Side-chain replacements in a lysozyme minibinder

The starting design is an 86-residue helical minibinder, and modelling cannot say with confidence how it sits on its target, a lysozyme from Enterobacterales. However believable they look, all structures and binding effects here are computed, not measured.

Target sequence: MNQIEIRFPLISTPVGKRYTEKECRALLDADLRAVAAGVDPYIRSDISNTQRAAIYSFAYNVGVTAFQNSTMLKKINVGDQRGACDELRRWTYAGGKKWKGLINRRAIEHEVCTWSQK

Starting binder sequence: GKEIEKEVDEMLDELAKSVEKKIKKLIKKKKEGKAEEALEGLEYFAFKLELMIVALLFRSKDKERVRKRYEEMAKKLEKVAKYLMQ

Structure prediction before any mutation:
Amino acid sequence: MNQIEIRFPLISTPVGKRYTEKECRALLDADLRAVAAGVDPYIRSDISNTQRAAIYSFAYNVGVTAFQNSTMLKKINVGDQRGACDELRRWTYAGGKKWKGLINRRAIEHEVCTWSQK
Amino acid sequence: GKEIEKEVDEMLDELAKSVEKKIKKLIKKKKEGKAEEALEGLEYFAFKLELMIVALLFRSKDKERVRKRYEEMAKKLEKVAKYLMQ
Repeated sequence: MNQIEIRFPLISTPVGKRYTEKECRALLDADLRAVAAGVDPYIRSDISNTQRAAIYSFAYNVGVTAFQNSTMLKKINVGDQRGACDELRRWTYAGGKKWKGLINRRAIEHEVCTWSQK
Repeated sequence: GKEIEKEVDEMLDELAKSVEKKIKKLIKKKKEGKAEEALEGLEYFAFKLELMIVALLFRSKDKERVRKRYEEMAKKLEKVAKYLMQ
């Protein structure tokens, strides 16, 4: 019988290891600080916290260097925050192939990114 | 400030309501014989919830209060996950 746990998508965990909620929160905090260090200095406009969380999830997944060089960041820094969030939809390829898992992840990140823009 | 923490609390309340609505939908799918679909939906919902909690952790100065509210929601989702796997 398969065991299902609520995963912490911002933290990479060793294969087969399970963490308590306290350990997962500690790992999440450490990963977020590393991602924030690679993201926050490059953002030169006022963005919502939900947009910031979506950006951290994105940069964690694709790499902070990819974020730093992205059209998304250019749009953030000219104040086009909806256009920046829309850039998430373009990041659905890995190894030259479009993945349904990445499409789904970007859709959720987009929803969070645009939460306060309604 | 005081206004920031009010906005954090309002978003936490919205998330708690979303958890209750999602649980009702997941239970309905299990009763319709769609337990695997329900488990997949739960996984994606938990991902969205965690992103929203990350946002609130950065915004709130009372981070332990946010973590406690998340823990309450997570316990409810764990219970429904066990039910879906029966």

Each variant is built on, and compared with, the current lead, which at first is the starting design. Residues belong to the binder unless marked as the target's.

1. Q: Would E50->L/R59->K hurt how this binder sticks to the target?
A: No, it is predicted to help greatly, and this variant becomes the current lead. The binder now takes a definite position, with L50 on helix 2 lying against target C24 and L28, while K59 just grazes target N49. Leucine probably suits that nonpolar patch better than a charged glutamate, though neither replacement is tested alone.

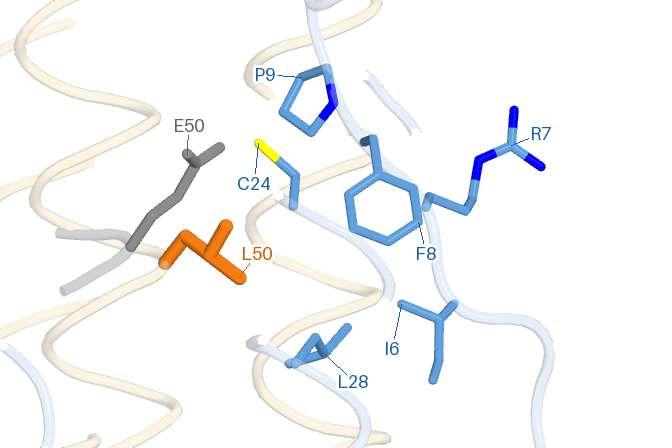
E50->L beside target F8, C24 and L28, with the old side chain in gray, the new one in orange and target residues in blue. Dashes in these pictures mark polar contacts in a single prediction; a bond that most other predictions lack is treated as absent in the text.

2. Q: Does the V54->Y/E71->H variant still hold onto the target as well as before?
A: No, its predicted hold is far weaker. In the current lead, V54 on helix 2 nestles against target L27 and A53, and E71 on helix 3 brushes target R7. The variant cannot be placed reliably. Tyrosine may be too large for the valine's space, but the histidine could also contribute.

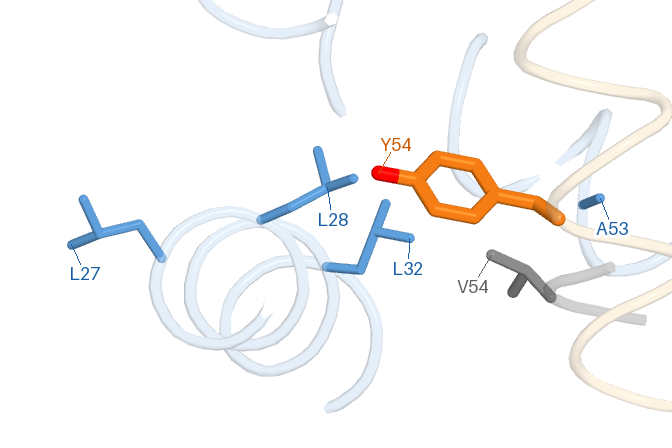
V54->Y with target L27, L28, L32 and A53.

3. Q: Should L51->M go into the affinity-maturation round?
A: No; it is predicted to undermine binding severely. L51 on helix 2 rests against target S57, E109 and V112, and with methionine the binder's position becomes uncertain. Both side chains are nonpolar, so the site seems to depend on leucine's branched, less flexible shape.

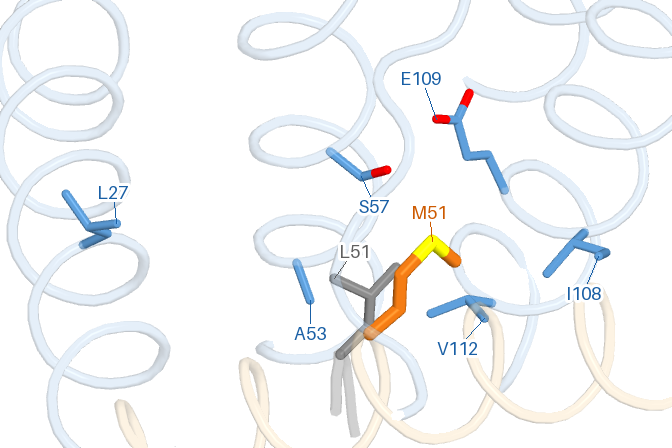
L51->M with target S57, E109 and V112.

4. Q: Would A81->L hurt how the binder sticks?
A: No, it is expected to help, and the current lead now carries E50->L/R59->K/A81->L. A81 on helix 3 makes no lasting contact with the target, whereas leucine reaches target P9. Covering the proline's nonpolar ring plausibly extends the interface.

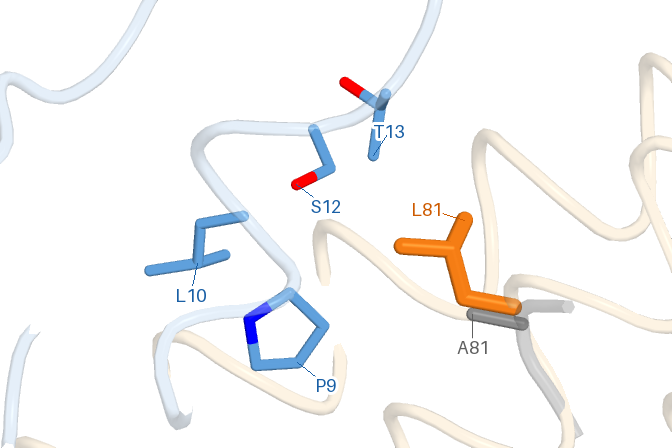
A81->L with target P9, L10 and T13.

5. Q: Does the E78->Y variant hold on as well as the current lead?
A: No, it is modelled to hold on much less well. E78 on helix 3 only skims target I6 and P9, yet with tyrosine no clear binding arrangement emerges. Such light contacts do not explain so large a loss.

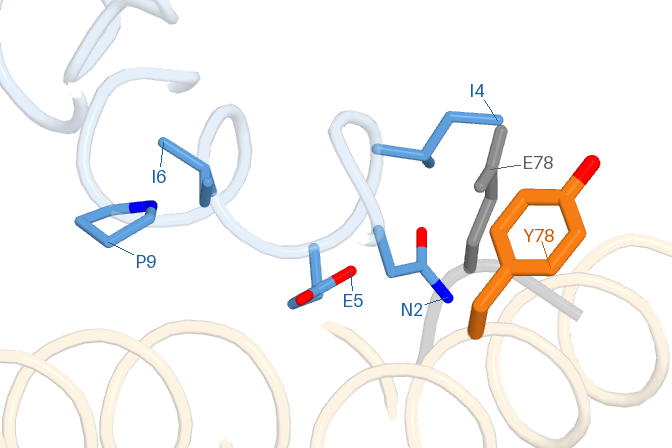
E78->Y with target I4, I6 and P9.

6. Q: Should F58->L/A74->V go into the affinity-maturation round?
A: Optional; predicted binding is about the same, and the pair is not carried forward. F58 on helix 2 covers target N49, R52, A53 and Y56, and leucine keeps all but the asparagine. On helix 3, valine sits more fully against target R7 than A74 does. Both replacements may be harmless, or a loss and a gain may cancel.

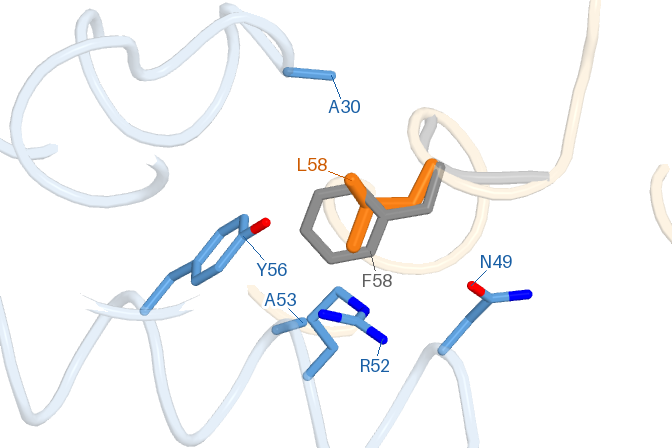
F58->L with target N49, R52, A53 and Y56.

7. Q: Would F47->D hurt how the binder sticks?
A: Yes, it is predicted to hurt badly. F47 on helix 2 lies among target Y19, R105 and I108. Aspartate still meets target Y19 and I108 and forms a salt bridge with target R18, but it loses target R105. The new charge pair apparently cannot make up for the ring's broad nonpolar surface.

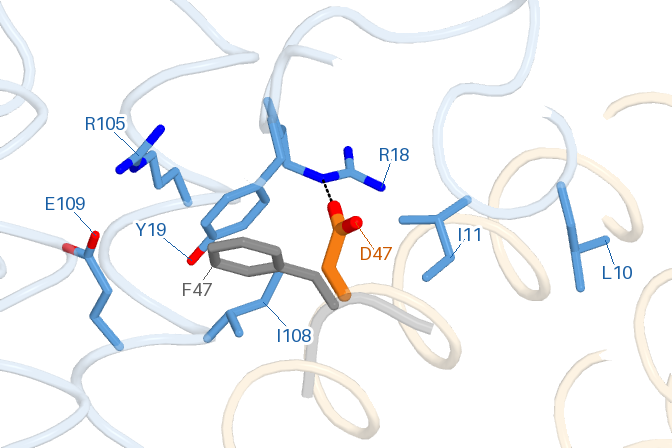
F47->D with target R18, Y19, R105 and I108.

8. Q: Does the M11->F/A55->L variant still hold on as well?
A: No, its computed hold is far weaker. M11 on helix 1 lightly meets target W115, and A55 on helix 2 fits against target N49 and T50. With both enlarged, the binder has no settled position. Crowding at the closely fitted alanine is a reasonable guess, but the two effects are not separated.

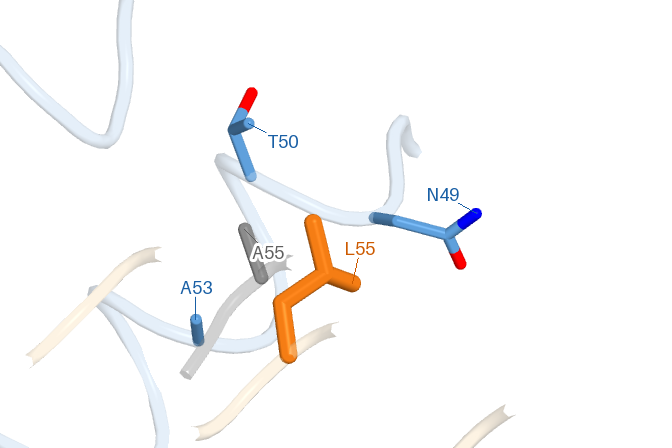
A55->L with target N49, T50 and A53.

9. Q: Should M52->F go into the affinity-maturation round?
A: No; it is expected to weaken binding greatly. At this helix 2 position, methionine and phenylalanine both contact target T50, V112 and W115, but elsewhere binder Y44 loses its hydrogen bond to target E111. A rigid ring may fit less comfortably than a flexible chain and disturb the interface nearby.

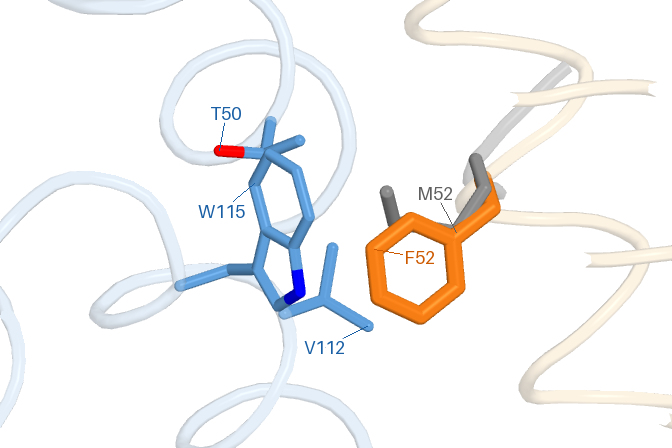
M52->F with target T50, V112 and W115.

10. Q: Would E43->V/F58->W hurt how the binder sticks?
A: Yes, the predicted harm is large. In the current lead, E43 on helix 2 forms a salt bridge with target R18 and leans on target Y19, while F58 covers the patch around target A53. The variant's placement is unreliable. Valine removes the charge and tryptophan adds bulk, and either could be responsible.

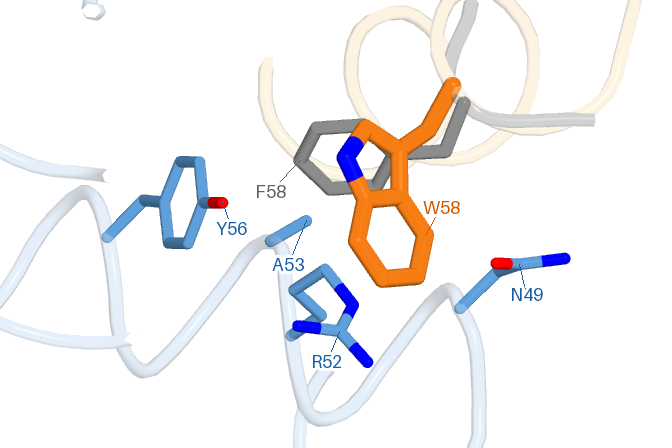
F58->W with target N49, R52, A53 and Y56, with the variant laid onto the current lead's pose.

11. Q: Does the variant with F58->W alone hold on as well as the current lead?
A: No, it is predicted to hold on far less well. Tryptophan keeps phenylalanine's contacts with target R52 and Y56 but loses target N49 and A53, and the binder shifts. The larger ring probably pushes the helix out of place. This replacement is damaging enough by itself, so the effect of E43->V remains unknown.

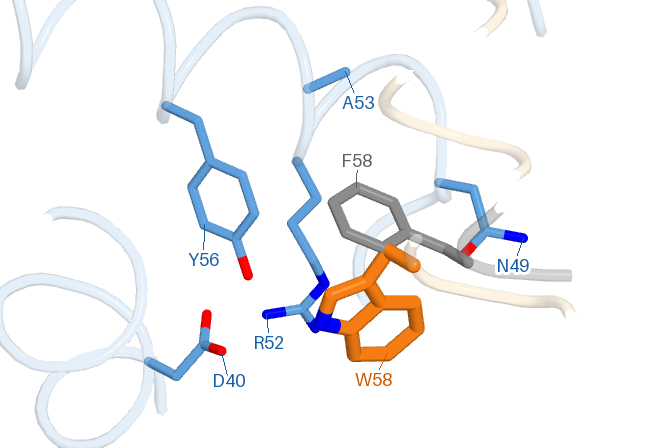
F58->W with target D40, N49, R52, A53 and Y56.

12. Q: Should K48->Y/M52->V go into the affinity-maturation round?
A: No; modelled binding falls sharply. K48 on helix 2 runs along target I108 and forms a salt bridge with target E111, while M52 reaches target T50, V112 and W115. The variant finds no dependable seat. Tyrosine cannot supply the positive charge and valine may be too short, but their shares of the loss are unclear.

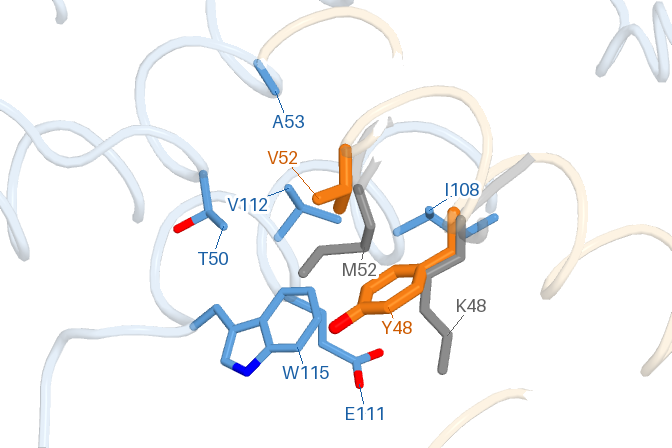
K48->Y/M52->V with target T50, I108, E111, V112 and W115.

13. Q: Would F47->L hurt how the binder sticks?
A: Yes, it is expected to hurt a great deal. Without the ring that meets target Y19, R105 and I108, the binder's position is no longer well defined. Since both leucine and aspartate fare poorly, this site seems to need phenylalanine's size and flat shape as well as its nonpolar character.

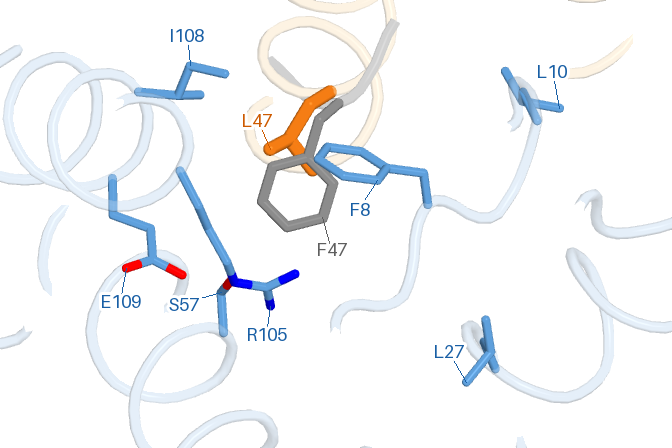
F47->L with target L10, L27, R105 and I108.

14. Q: Does the F47->D/L81->E variant still hold on as well?
A: No, its predicted hold is much weaker. D47 again trades target R105 for a salt bridge with target R18, and E81 meets target L10 instead of target P9. The binder shifts, bringing its M11 against target W115 and drawing its F58 away from target N49. Putting charges at both nonpolar positions is probably costly, but F47->D alone already gives a large loss, so the glutamate's part is uncertain.

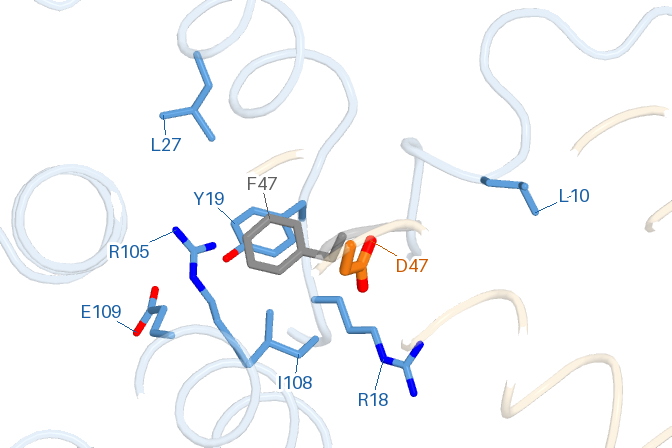
F47->D with target L10, R18, Y19, R105 and I108.

15. Q: Should E71->D go into the affinity-maturation round?
A: No; it is computed to undermine binding severely. E71 on helix 3 makes only glancing contact with target R7, and the shorter aspartate grazes both target E5 and R7. Repulsion from that target glutamate is conceivable, but these faint contacts leave the size of the loss unexplained.

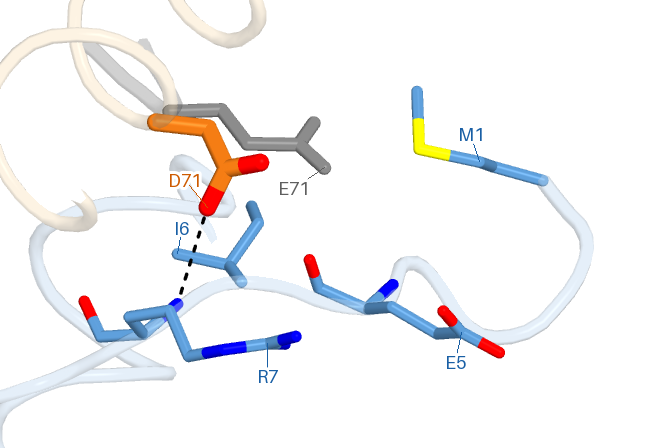
E71->D with target E5, I6 and R7.

16. Q: Would A55->Y/K59->N hurt how the binder sticks?
A: Yes, it is predicted to do serious harm. A55 sits close against target N49 and T50, and K59 just reaches that same asparagine. The variant has no trustworthy placement. As with A55->L, a larger side chain may lack room, although in both cases a second replacement clouds the cause.

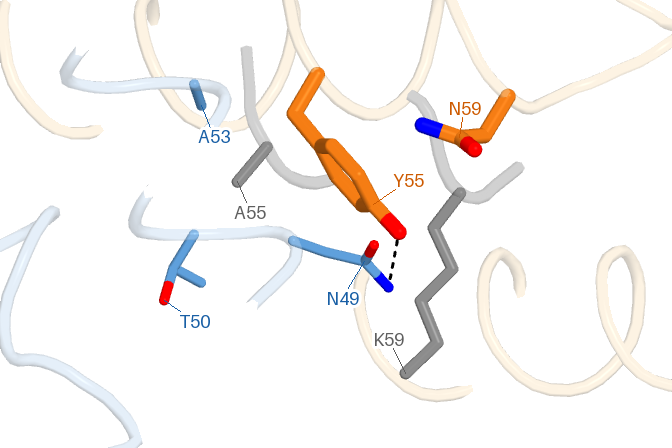
A55->Y/K59->N with target N49, T50 and A53.

17. Q: Does the F47->D/F58->L variant hold on as well as the current lead?
A: No, it is modelled to hold on less well. D47 pairs with target R18 and gives up target R105, L58 loses target N49, and binder L51 gains contact with target Y19. The missing ring at position 47 is the likely cost. The loss is milder than with F47->D alone, perhaps because the smaller L58 lets the helix adjust, though the contacts do not establish this.

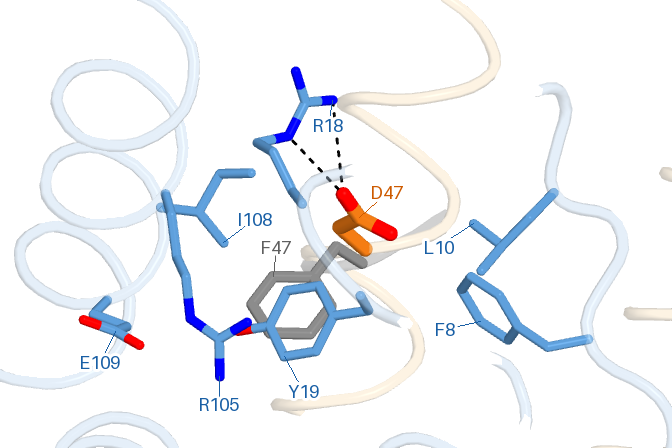
F47->D with target F8, R18, Y19, R105 and I108.

The best design overall is variant 4, carrying E50->L/R59->K/A81->L. It has a confidently modelled interface and is predicted to bind far better than the starting design.

Final binder sequence: GKEIEKEVDEMLDELAKSVEKKIKKLIKKKKEGKAEEALEGLEYFAFKLLLMIVALLFKSKDKERVRKRYEEMAKKLEKVLKYLMQ

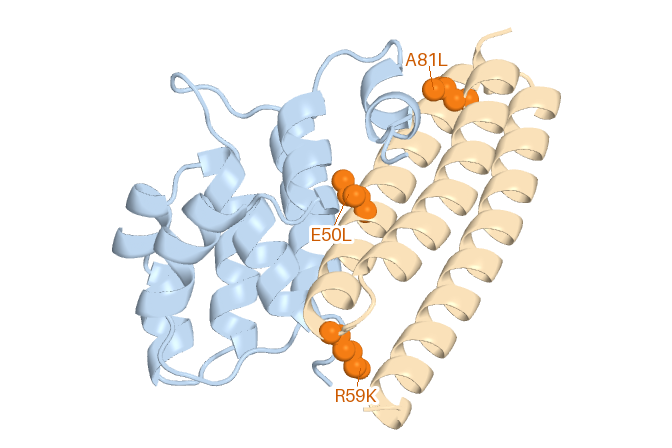
The whole final complex, with the target in pale blue, the binder in pale orange and the side chains that differ from the start as orange spheres.

Against this target, the predictions favor a closely fitted, mostly nonpolar face on helix 2. They prefer aromatic F47 against target Y19, R105 and I108, leucine at 50 against target C24 and L28, branched L51 by target V112, and flexible M52 by target W115. V54 and A55 appear best kept small, although that evidence, like the evidence for L50, comes from paired replacements. Position 58 takes phenylalanine, or leucine when paired with A74->V.

Polar contacts border this face in the model: E43 pairs with target R18, and Y44 and K48 engage target E111. On helix 3, the predictions favor a nonpolar side chain at 81 long enough to reach target P9. That helix also supplies R67, which hydrogen-bonds to the backbone of target L28 and D29, and Y70, which lies against target F8 and L28, though neither is varied here.

The predictions argue against trading the ring at 47 for a salt bridge, against bulkier side chains at 52, 54, 55 or 58, and against assuming that a similar side chain or a light contact makes a replacement safe: L51->M, E71->D and E78->Y each bring a large computed loss.